Target, a DUF3775 domain-containing protein from Legionellaceae: MLNIEPHKIRDILNQIKCFQEKEDEYPKLTCEKDSLYVLSDPWYQSVLNKINTLPPDQQATLVALLYLGHGDFKKSEWTEAFAIAHDQLTNHIGQYLLSQPKVINYIENGLKILGFTN

Starting minibinder: MSEEEIEKELKKIRKEARKYVKRMKKKGYDKDDIVALAYEFLYGKTKKAGISSMALFDVGNDVFEELDLDEEDEDEDEN

In silico complex, binder last:
């Protein structure tokens, strides 16, 4: 049983999707200043804040789902993945997650592996 | 890749990330922005090497802790 409702996870994923779609509108991100301009976007900041203000146990759930969906762990290893993710937490979890272009796909795959289909 | 090759590659990537973060701190960028940029940099390096998402997180955390980017309050360090 997840410590965060699947619909709350999907709301977060939808907000990430909105940011990624807006990010595609920027011409190039070939230097730090161009990347910083994207990071100042209110949509990015909103989803970053939502992730970073989740309770630590829920943050660990998102990270462990990503590990599972990425293939770092099997379904039978969920408790281990969660424990490792929880041990890795910092106050920068949102930046970690949002830096990965495929984060939505990985977390959705993790949910499927655990049996939480849409 | 063997475990030894992975460890060697991670040490190289960590060293490169350290230099990248130090350069951005010198330019005066905000801590949260530096972290976001550094993870983007690390993602590109680790993806090409086939390194796990878990290792990416660990490398970033090590660099940020060493360079005082993971604290809520400012602490005196080498700055």
């Amino acid at each position: 049983m997840l410590n965060i409702e699947p619909h709350k996870i999907r709301d977060i994923l939808n907000q990430i999707k909105c940011f990624q779609e807006k990010e595609d509108e920027y011409p190039k991100l070939t230097c730090e200043k161009d990347s910083l301009y994207v990071l100042s976007d209110p949509w990015y900041q909103s989803v970053l804040n939502k992730i970073n203000t989740l309770p630590p146990d829920q943050q660990a759930t998102l990270v462990a789902l990503l590990y599972l969906g990425h293939g770092d762990f099997k379904k039978s290893e969920w408790t281990e993945a969660f424990a490792i993710a929880h041990d890795q937490l910092t106050n920068h979890i949102g930046q970690y997650l949002l830096s990965q272009p495929k984060v939505i796909n990985y977390i959705e795959n993790g949910l499927k592996i655990l049996g939480f289909t849409n | 890749m063997s475990e030894e090759e992975i460890e060697k590659e991670l040490k190289k990537i960590r060293k490169e990330a350290r230099k990248y973060v130090k350069r951005m701190k010198k330019k005066g960028y905000d801590k949260d922005d530096i972290v976001a940029l550094a993870y983007e940099f690390l993602y590109g390096k680790t993806k090409k090497a086939g390194i796990s998402s878990m290792a990416l997180f660990d490398v970033g955390n090590d660099v940020f802790e060493e360079l005082d980017l993971d604290e809520e309050d400012e602490d005196e360090d080498e700055n």

Nothing here was measured in an assay; every structure and every effect on binding is a model's prediction.

## Trial 1: M54P/F57Y

Q: True or false: M54P/F57Y is predicted to weaken binding relative to the parent, the best design so far (here, the starting one).

A: True, predicted binding weakens, and the parent stays. In binder helix 3, Met54 packs against target Tyr67, Phe73 and Ile84 and makes a backbone hydrogen bond to Gln88. Proline, which has no backbone NH, loses that bond and sits against target Leu66, Tyr67 and His70. Binder Tyr57 keeps target Gln88 and Tyr96 but loses Val63 and Ile93, perhaps because its hydroxyl suits those nonpolar residues poorly. The whole binder shifts, and neither mutation can be blamed alone.

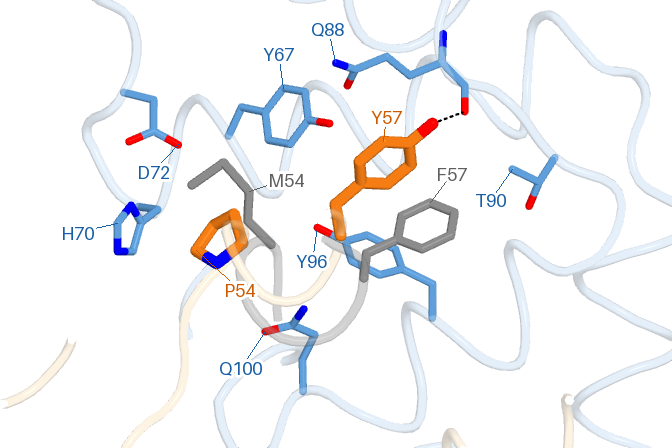
M54P/F57Y near target Tyr67, Gln88 and Tyr96, with the old binder laid onto the new pose, old side chains gray, new ones orange and target residues blue. Only one of the repeated predictions is pictured each time, with dashes for its possible hydrogen bonds; the discussion ignores those that don't recur across predictions.

## Trial 2: D32A/N61F

Q: Determine whether predicted binding rises after D32A/N61F.

A: No, it falls, and the pair is dropped. Binder Asp32, in helix 2, only grazes target His92 and Gln95, while Asn61, in helix 3, hydrogen-bonds to the backbone of target Gln88. A phenylalanine side chain cannot make that bond, which may matter, but the mutant cannot be placed reliably on the target.

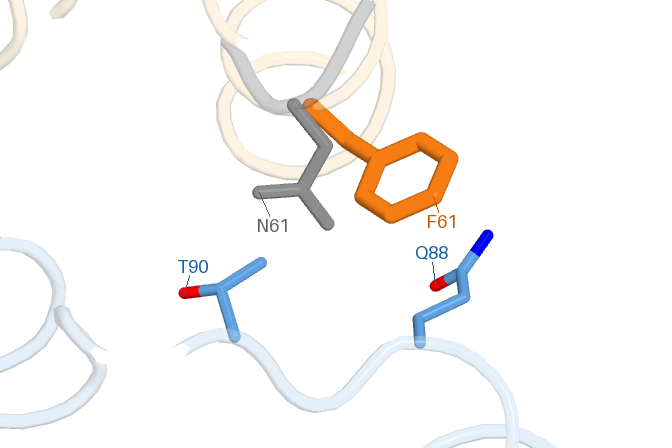
N61F beside target Gln88 and Thr90.

## Trial 3: E40I

Q: True or false: E40I would cost the binder some of its predicted binding.

A: False; modelled binding is about the same, and the parent stays. Binder Glu40, in helix 2, brushes target Ser35 and Ser99. Isoleucine finds a nonpolar partner in target Leu29, but other contacts disappear, including binder Tyr29 against target Glu32, so gains and losses may cancel.

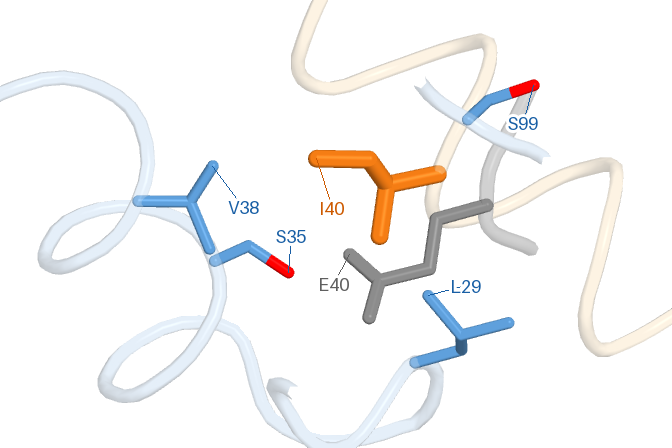
E40I with target Leu29, Ser35 and Ser99.

## Trial 4: Y29Q/V35G

Q: Does Y29Q/V35G make this a better binder in the model?

A: No, a far worse one by prediction, and it is discarded. Binder Tyr29, in a loop, rests on target Glu32 and Leu36, and binder Val35, in helix 2, on target His92 and Gln95. The mutant has no dependable pose. Removing an aromatic ring and putting flexible glycine in a helix could each do harm.

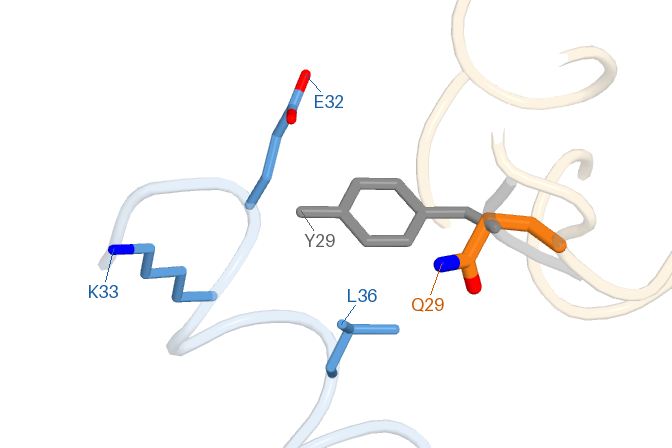
Y29Q near target Glu32, Lys33 and Leu36.

## Trial 5: E72D

Q: Going by the predictions, can I order E72D without worrying about losing binding?

A: Yes, binding is expected to hold steady, though the mutation is not carried forward. Binder residue 72 lies in the acidic tail, where neither glutamate nor aspartate keeps a lasting target contact. Shortening it while preserving its charge probably changes little that the target encounters.

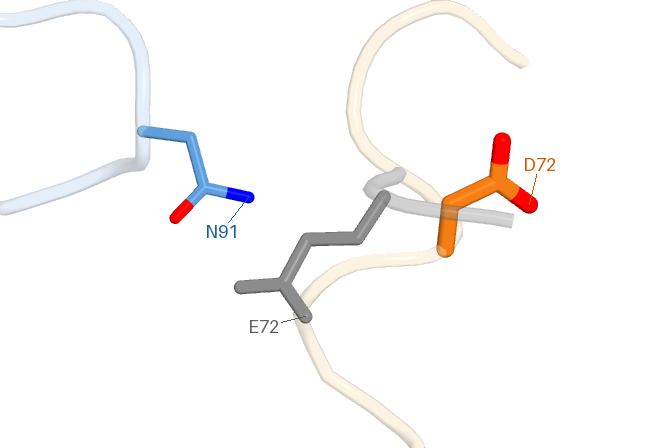
E72D with target Asn91.

## Trial 6: D33V

Q: Would D33V be a predicted gain or loss for binding?

A: Neither one, so the parent remains. Binder Asp33, in helix 2, leans on target Leu36, whereas valine only skims Leu36 and Leu39. A nonpolar residue might seem a natural match for these leucines, but valine apparently makes too little contact to profit.

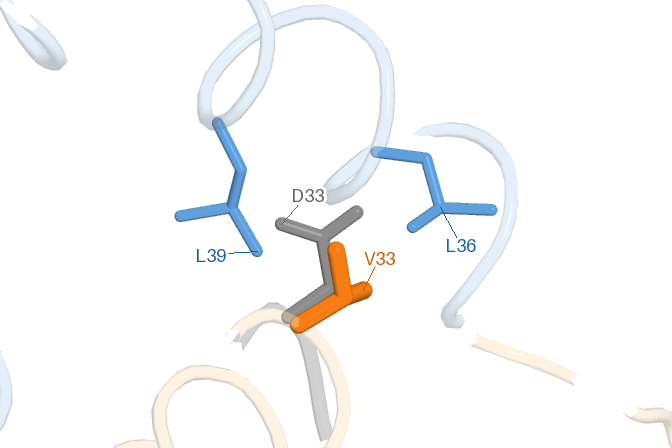
D33V beside target Leu36 and Leu39.

## Trial 7: L56V

Q: True or false: L56V makes the design a weaker binder in the model.

A: False; predicted binding barely shifts, and the parent is kept. Binder Leu56, in helix 3, contacts target Tyr96 and Gln100. The shorter valine reaches only Tyr96, suggesting that nonpolar contact with this ring is the more important part of the job.

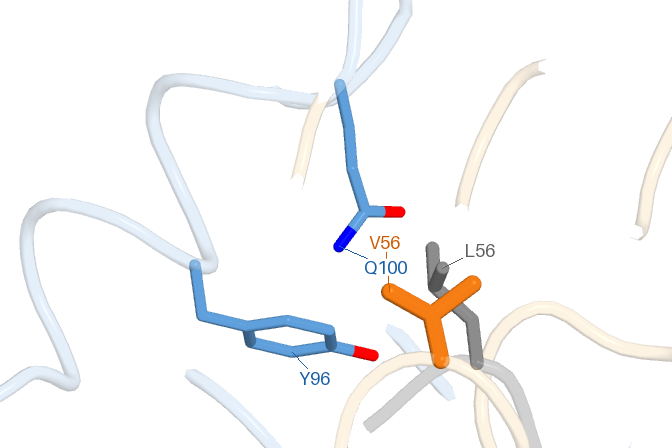
L56V with target Tyr96 and Gln100.

## Trial 8: Y20H/S53P

Q: Determine whether modelled binding rises after Y20H/S53P.

A: Yes, it rises, and this design becomes the parent. Binder residue 20, in helix 1, hardly meets target Glu32 before or after. At the start of helix 3, Pro53 keeps serine's contact with target His70 and backbone hydrogen bond to Tyr96, while trading Tyr67 for Leu66. Binder Tyr29 also gains a hydrogen bond to target Glu32. Proline may add nonpolar packing and steady the start of the helix, but neither mutation is tested alone.

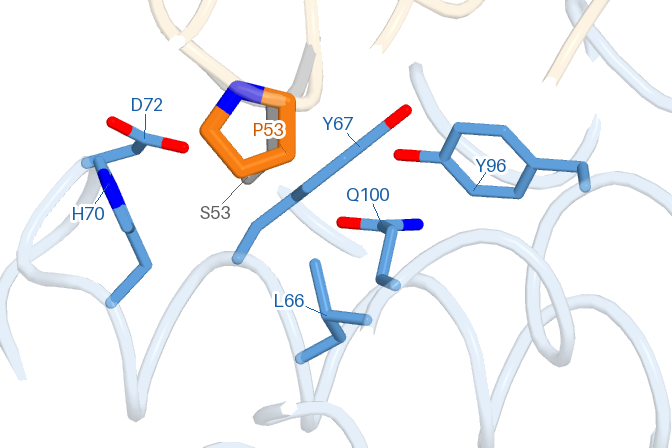
S53P among target Leu66, Tyr67, His70 and Tyr96.

## Trial 9: V35Q/D75Q

Q: True or false: V35Q/D75Q is expected to cost the binder some binding.

A: True, much predicted binding is lost, and the parent stays. Binder Val35 touches target His92 and Gln95, but glutamine keeps only His92. The salt bridge from binder Arg23 to target Glu32 also goes. Binder residue 75, in the tail, has no stable target contact in either form, so the longer, polar residue at 35 is the likelier cause, though it is not isolated.

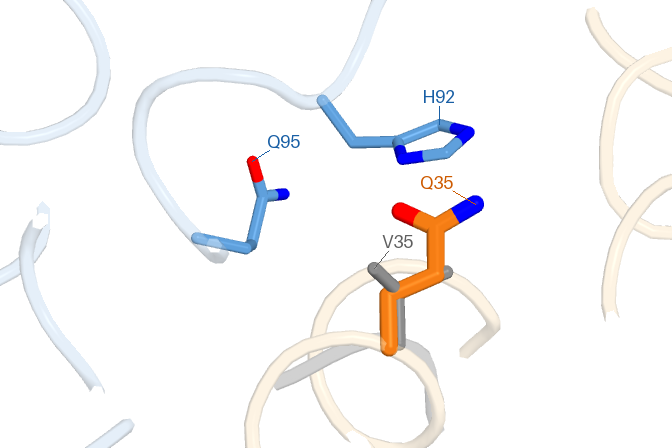
V35Q beside target His92 and Gln95.

## Trial 10: D33N

Q: Is D33N predicted to make this a better binder?

A: No, it is much the same and is not adopted. Binder Asp33 and Asn33 both lie against target Leu36 and Leu39. Together with the earlier valine, this suggests that the negative charge here matters little.

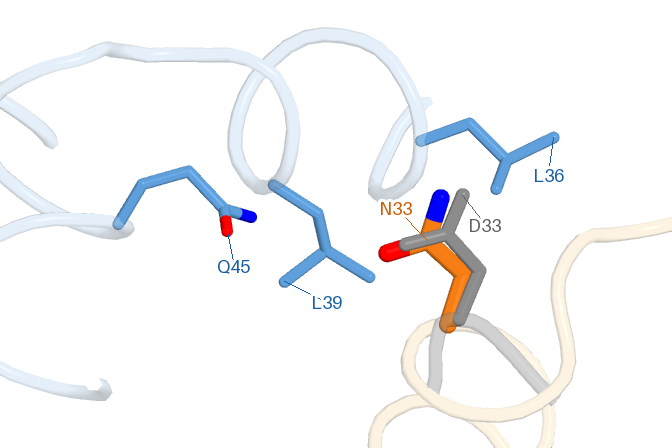
D33N with target Leu36, Leu39 and Gln45.

## Trial 11: F57L

Q: Can I order F57L without expecting to lose binding?

A: Yes, binding is predicted to improve, and the mutant becomes the parent. Binder Leu57 retains phenylalanine's contacts with target Gln88, Ile93 and Tyr96 but gives up Val63, and binder Arg23 loses its salt bridge to target Glu32. These contacts do not explain the gain. Perhaps a smaller, more adaptable hydrophobic side chain fits more comfortably, which would agree with the poorer result for the pair containing Tyr57.

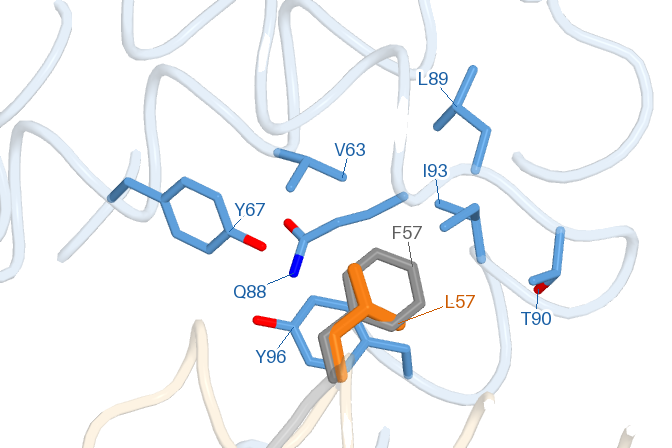
F57L among target Val63, Gln88, Ile93 and Tyr96.

## Trial 12: A36V/L37W

Q: Would A36V/L37W be a gain or a loss for computed binding?

A: A loss, so both are left behind. In binder helix 2, Ala36 contacts target Leu39 and Gln95, and valine keeps only Leu39. Binder Leu37 lies on target Ser35 and Leu39, whereas tryptophan meets Cys31 and Leu36. Binder Tyr29 and Asp33 both lose target Leu36. The combined bulk may disturb a close fit.

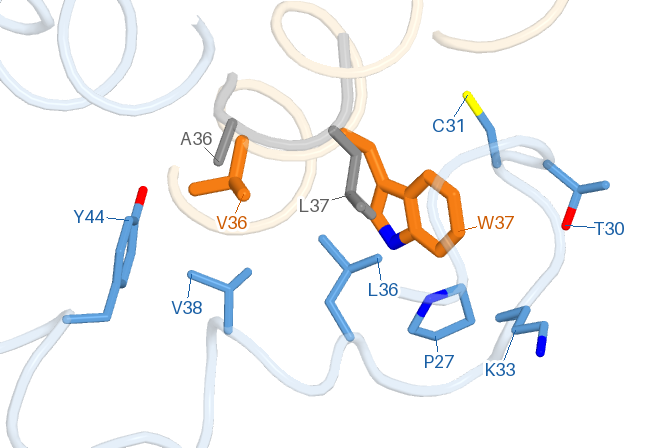
A36V/L37W near target Cys31, Leu36 and Tyr44.

## Trial 13: E40I/M54I

Q: True or false: E40I/M54I gives a weaker predicted binder.

A: False, it gives a stronger one in the model, and both mutations enter the parent. Binder Ile40 gives up glutamate's hydrogen bond to target Ser35 and only grazes Ser35 and Ser99. Binder Ile54 preserves methionine's packing with target Tyr67, Asp72 and Phe73 and its backbone bond to Gln88. Elsewhere, binder Asp32 gains a backbone hydrogen bond to target Gln95, and binder Pro53 reaches target Tyr67. E40I alone is neutral in trial 3, which hints that the less flexible residue at 54 helps, but that comparison uses a different parent.

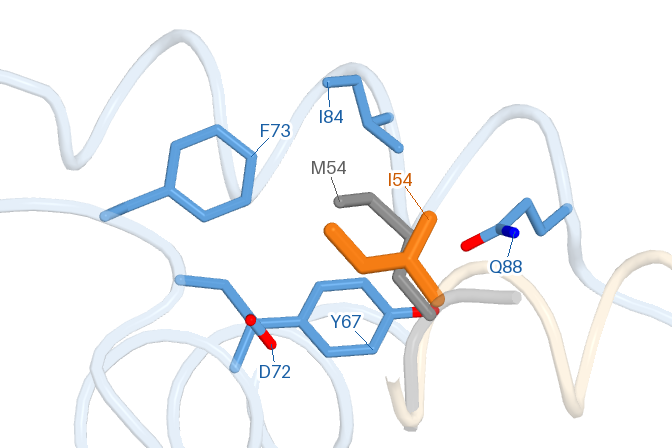
M54I with target Tyr67, Asp72, Phe73 and Gln88.

## Trial 14: D32N/I54Y

Q: Determine whether computed binding rises after D32N/I54Y.

A: No, it falls sharply, and the parent stands. Binder Asn32 loses the backbone bond to target Gln95. Binder Tyr54 keeps target Tyr67 and the bond to Gln88, but leaves Asp72 and Phe73 for Ile84. The ring may be too large for isoleucine's niche, although either mutation could contribute.

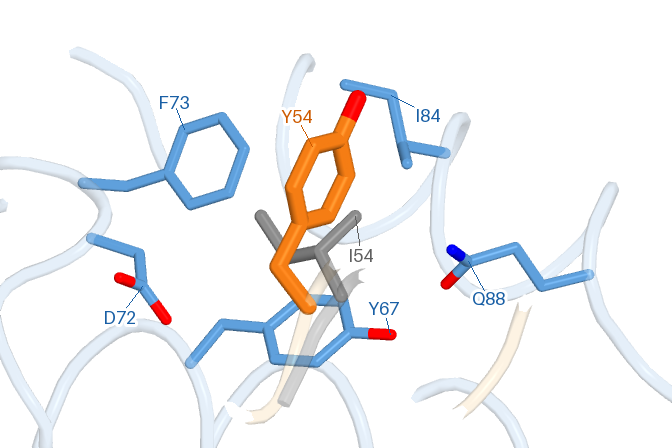
I54Y among target Tyr67, Asp72, Phe73 and Ile84.

## Trial 15: D32L

Q: True or false: D32L would cost the binder some modelled binding.

A: True, predicted binding drops, and Asp32 stays. Binder Leu32 merely brushes target His92 and Gln95 and lacks the backbone bond to Gln95, while binder Asn61 loses target Thr90. This single mutation shows that the model prefers aspartate to leucine here, possibly because it helps position this end of helix 2 for the bond.

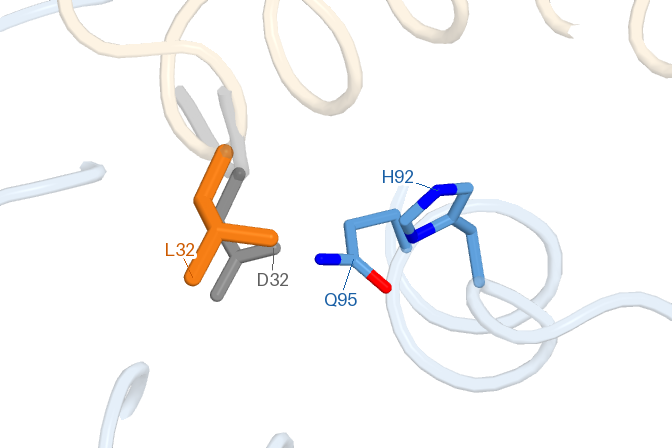
D32L beside target His92 and Gln95.

## Trial 16: Y39E

Q: Does Y39E make for a better predicted binder?

A: No, a much worse one, and it is set aside. Binder Tyr39, in helix 2, packs against target Gln95 and Tyr96. Glutamate touches the same residues, though binder Asp32 loses its bond to target Gln95. Having the same neighbours is evidently not enough: a carboxylate offers less packing surface than a ring and is probably costly to shield from water here.

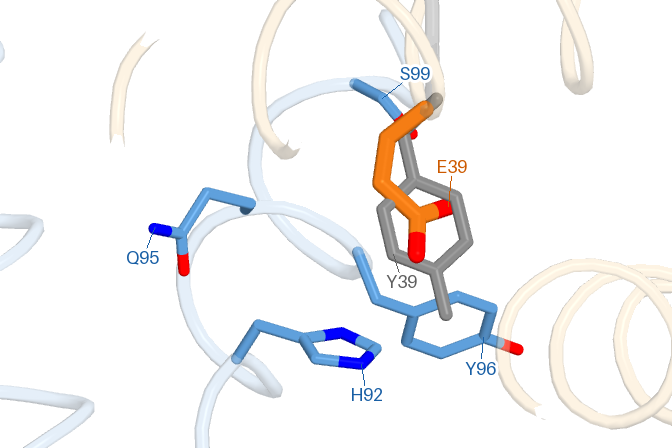
Y39E with target Gln95, Tyr96 and Ser99.

## Trial 17: K48E/L56K

Q: On the model's evidence, can I order K48E/L56K without worrying about losing binding?

A: No, binding is predicted to drop steeply, and the parent is kept. Binder residue 48, in helix 2, goes from no lasting contact to a glancing one with target Thr30. Binder Lys56 abandons leucine's partners, target Tyr96 and Gln100, for Tyr67, and the binder moves on the target. Since valine is tolerated at 56, a long charged side chain there is a plausible cause, but the charge reversal at 48 cannot be excluded.

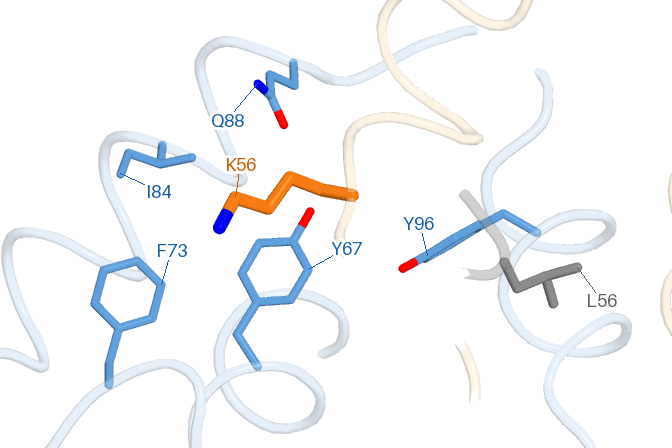
L56K near target Tyr67, Phe73 and Tyr96, with the old binder laid onto the new pose.

## Trial 18: K31R/F64Y

Q: Would K31R/F64Y be a gain or a loss for predicted binding?

A: A loss, and the parent is unchanged. Binder Lys31, in helix 2, lightly touches target His92, while arginine holds no steady contact. In helix 3, Tyr64 keeps phenylalanine's contact with target His92 and adds packing and a hydrogen bond to Asn91. Binder Asp32 again loses its bond to target Gln95, which may outweigh those additions; the two mutations' effects cannot be separated.

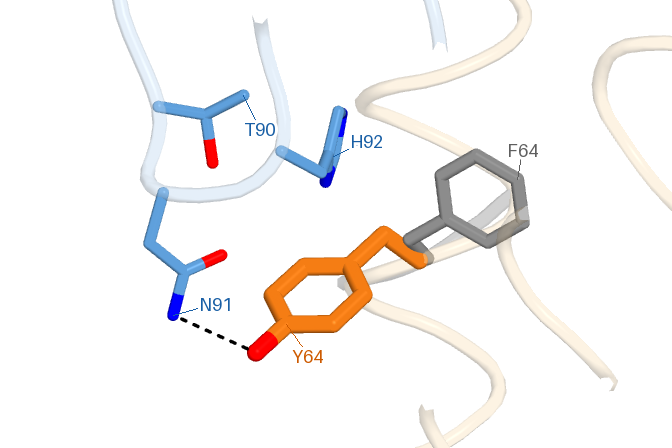
F64Y beside target Thr90, Asn91 and His92.

## The final design

The best design comes from trial 13, carries Y20H/E40I/S53P/M54I/F57L, and is predicted to bind far better than the start, with a confidently modelled interface.

Final sequence: MSEEEIEKELKKIRKEARKHVKRMKKKGYDKDDIVALAYIFLYGKTKKAGISPIALLDVGNDVFEELDLDEEDEDEDEN

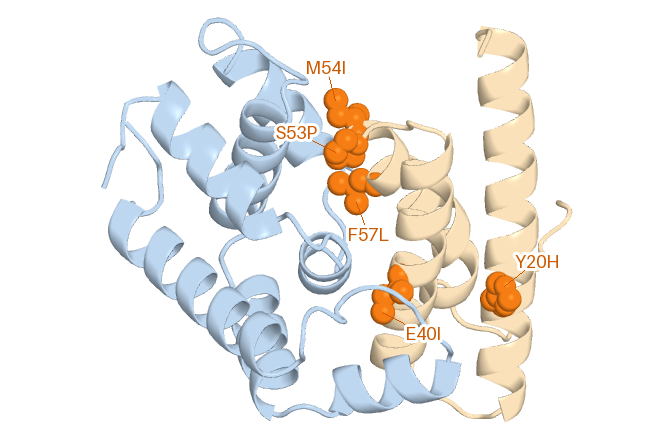
The whole final complex, with the target pale blue, the binder pale orange and side chains that differ from the start as orange spheres.

## What this target wants

The predictions favor compact nonpolar side chains along binder helix 3: Pro53 against target Leu66, Tyr67 and His70, Ile54 against target Tyr67 and Phe73, leucine or valine at 56 against target Tyr96, and Leu57 against target Ile93 and Tyr96. Hydrogen bonds from binder residues 54, 58 and 61 to target Gln88 accompany this packing.

On binder helix 2, they favor aromatic Tyr39 against target Gln95 and Tyr96, Asp32 with its backbone bond to target Gln95, and the modestly sized, nonpolar Val35, Ala36 and Leu37. Nearby, binder Tyr29 covers target Glu32 and Leu36. Binder positions 33, 40 and 72 tolerate the substitutions tried.

The clearest things to avoid in the binder are glutamate at 39 and leucine at 32. With less certainty, because they come in pairs, the predictions also disfavor glutamine at 29, glycine or glutamine at 35, extra bulk at 36 and 37, proline or tyrosine at 54, lysine at 56, tyrosine at 57 or 64, and phenylalanine at 61.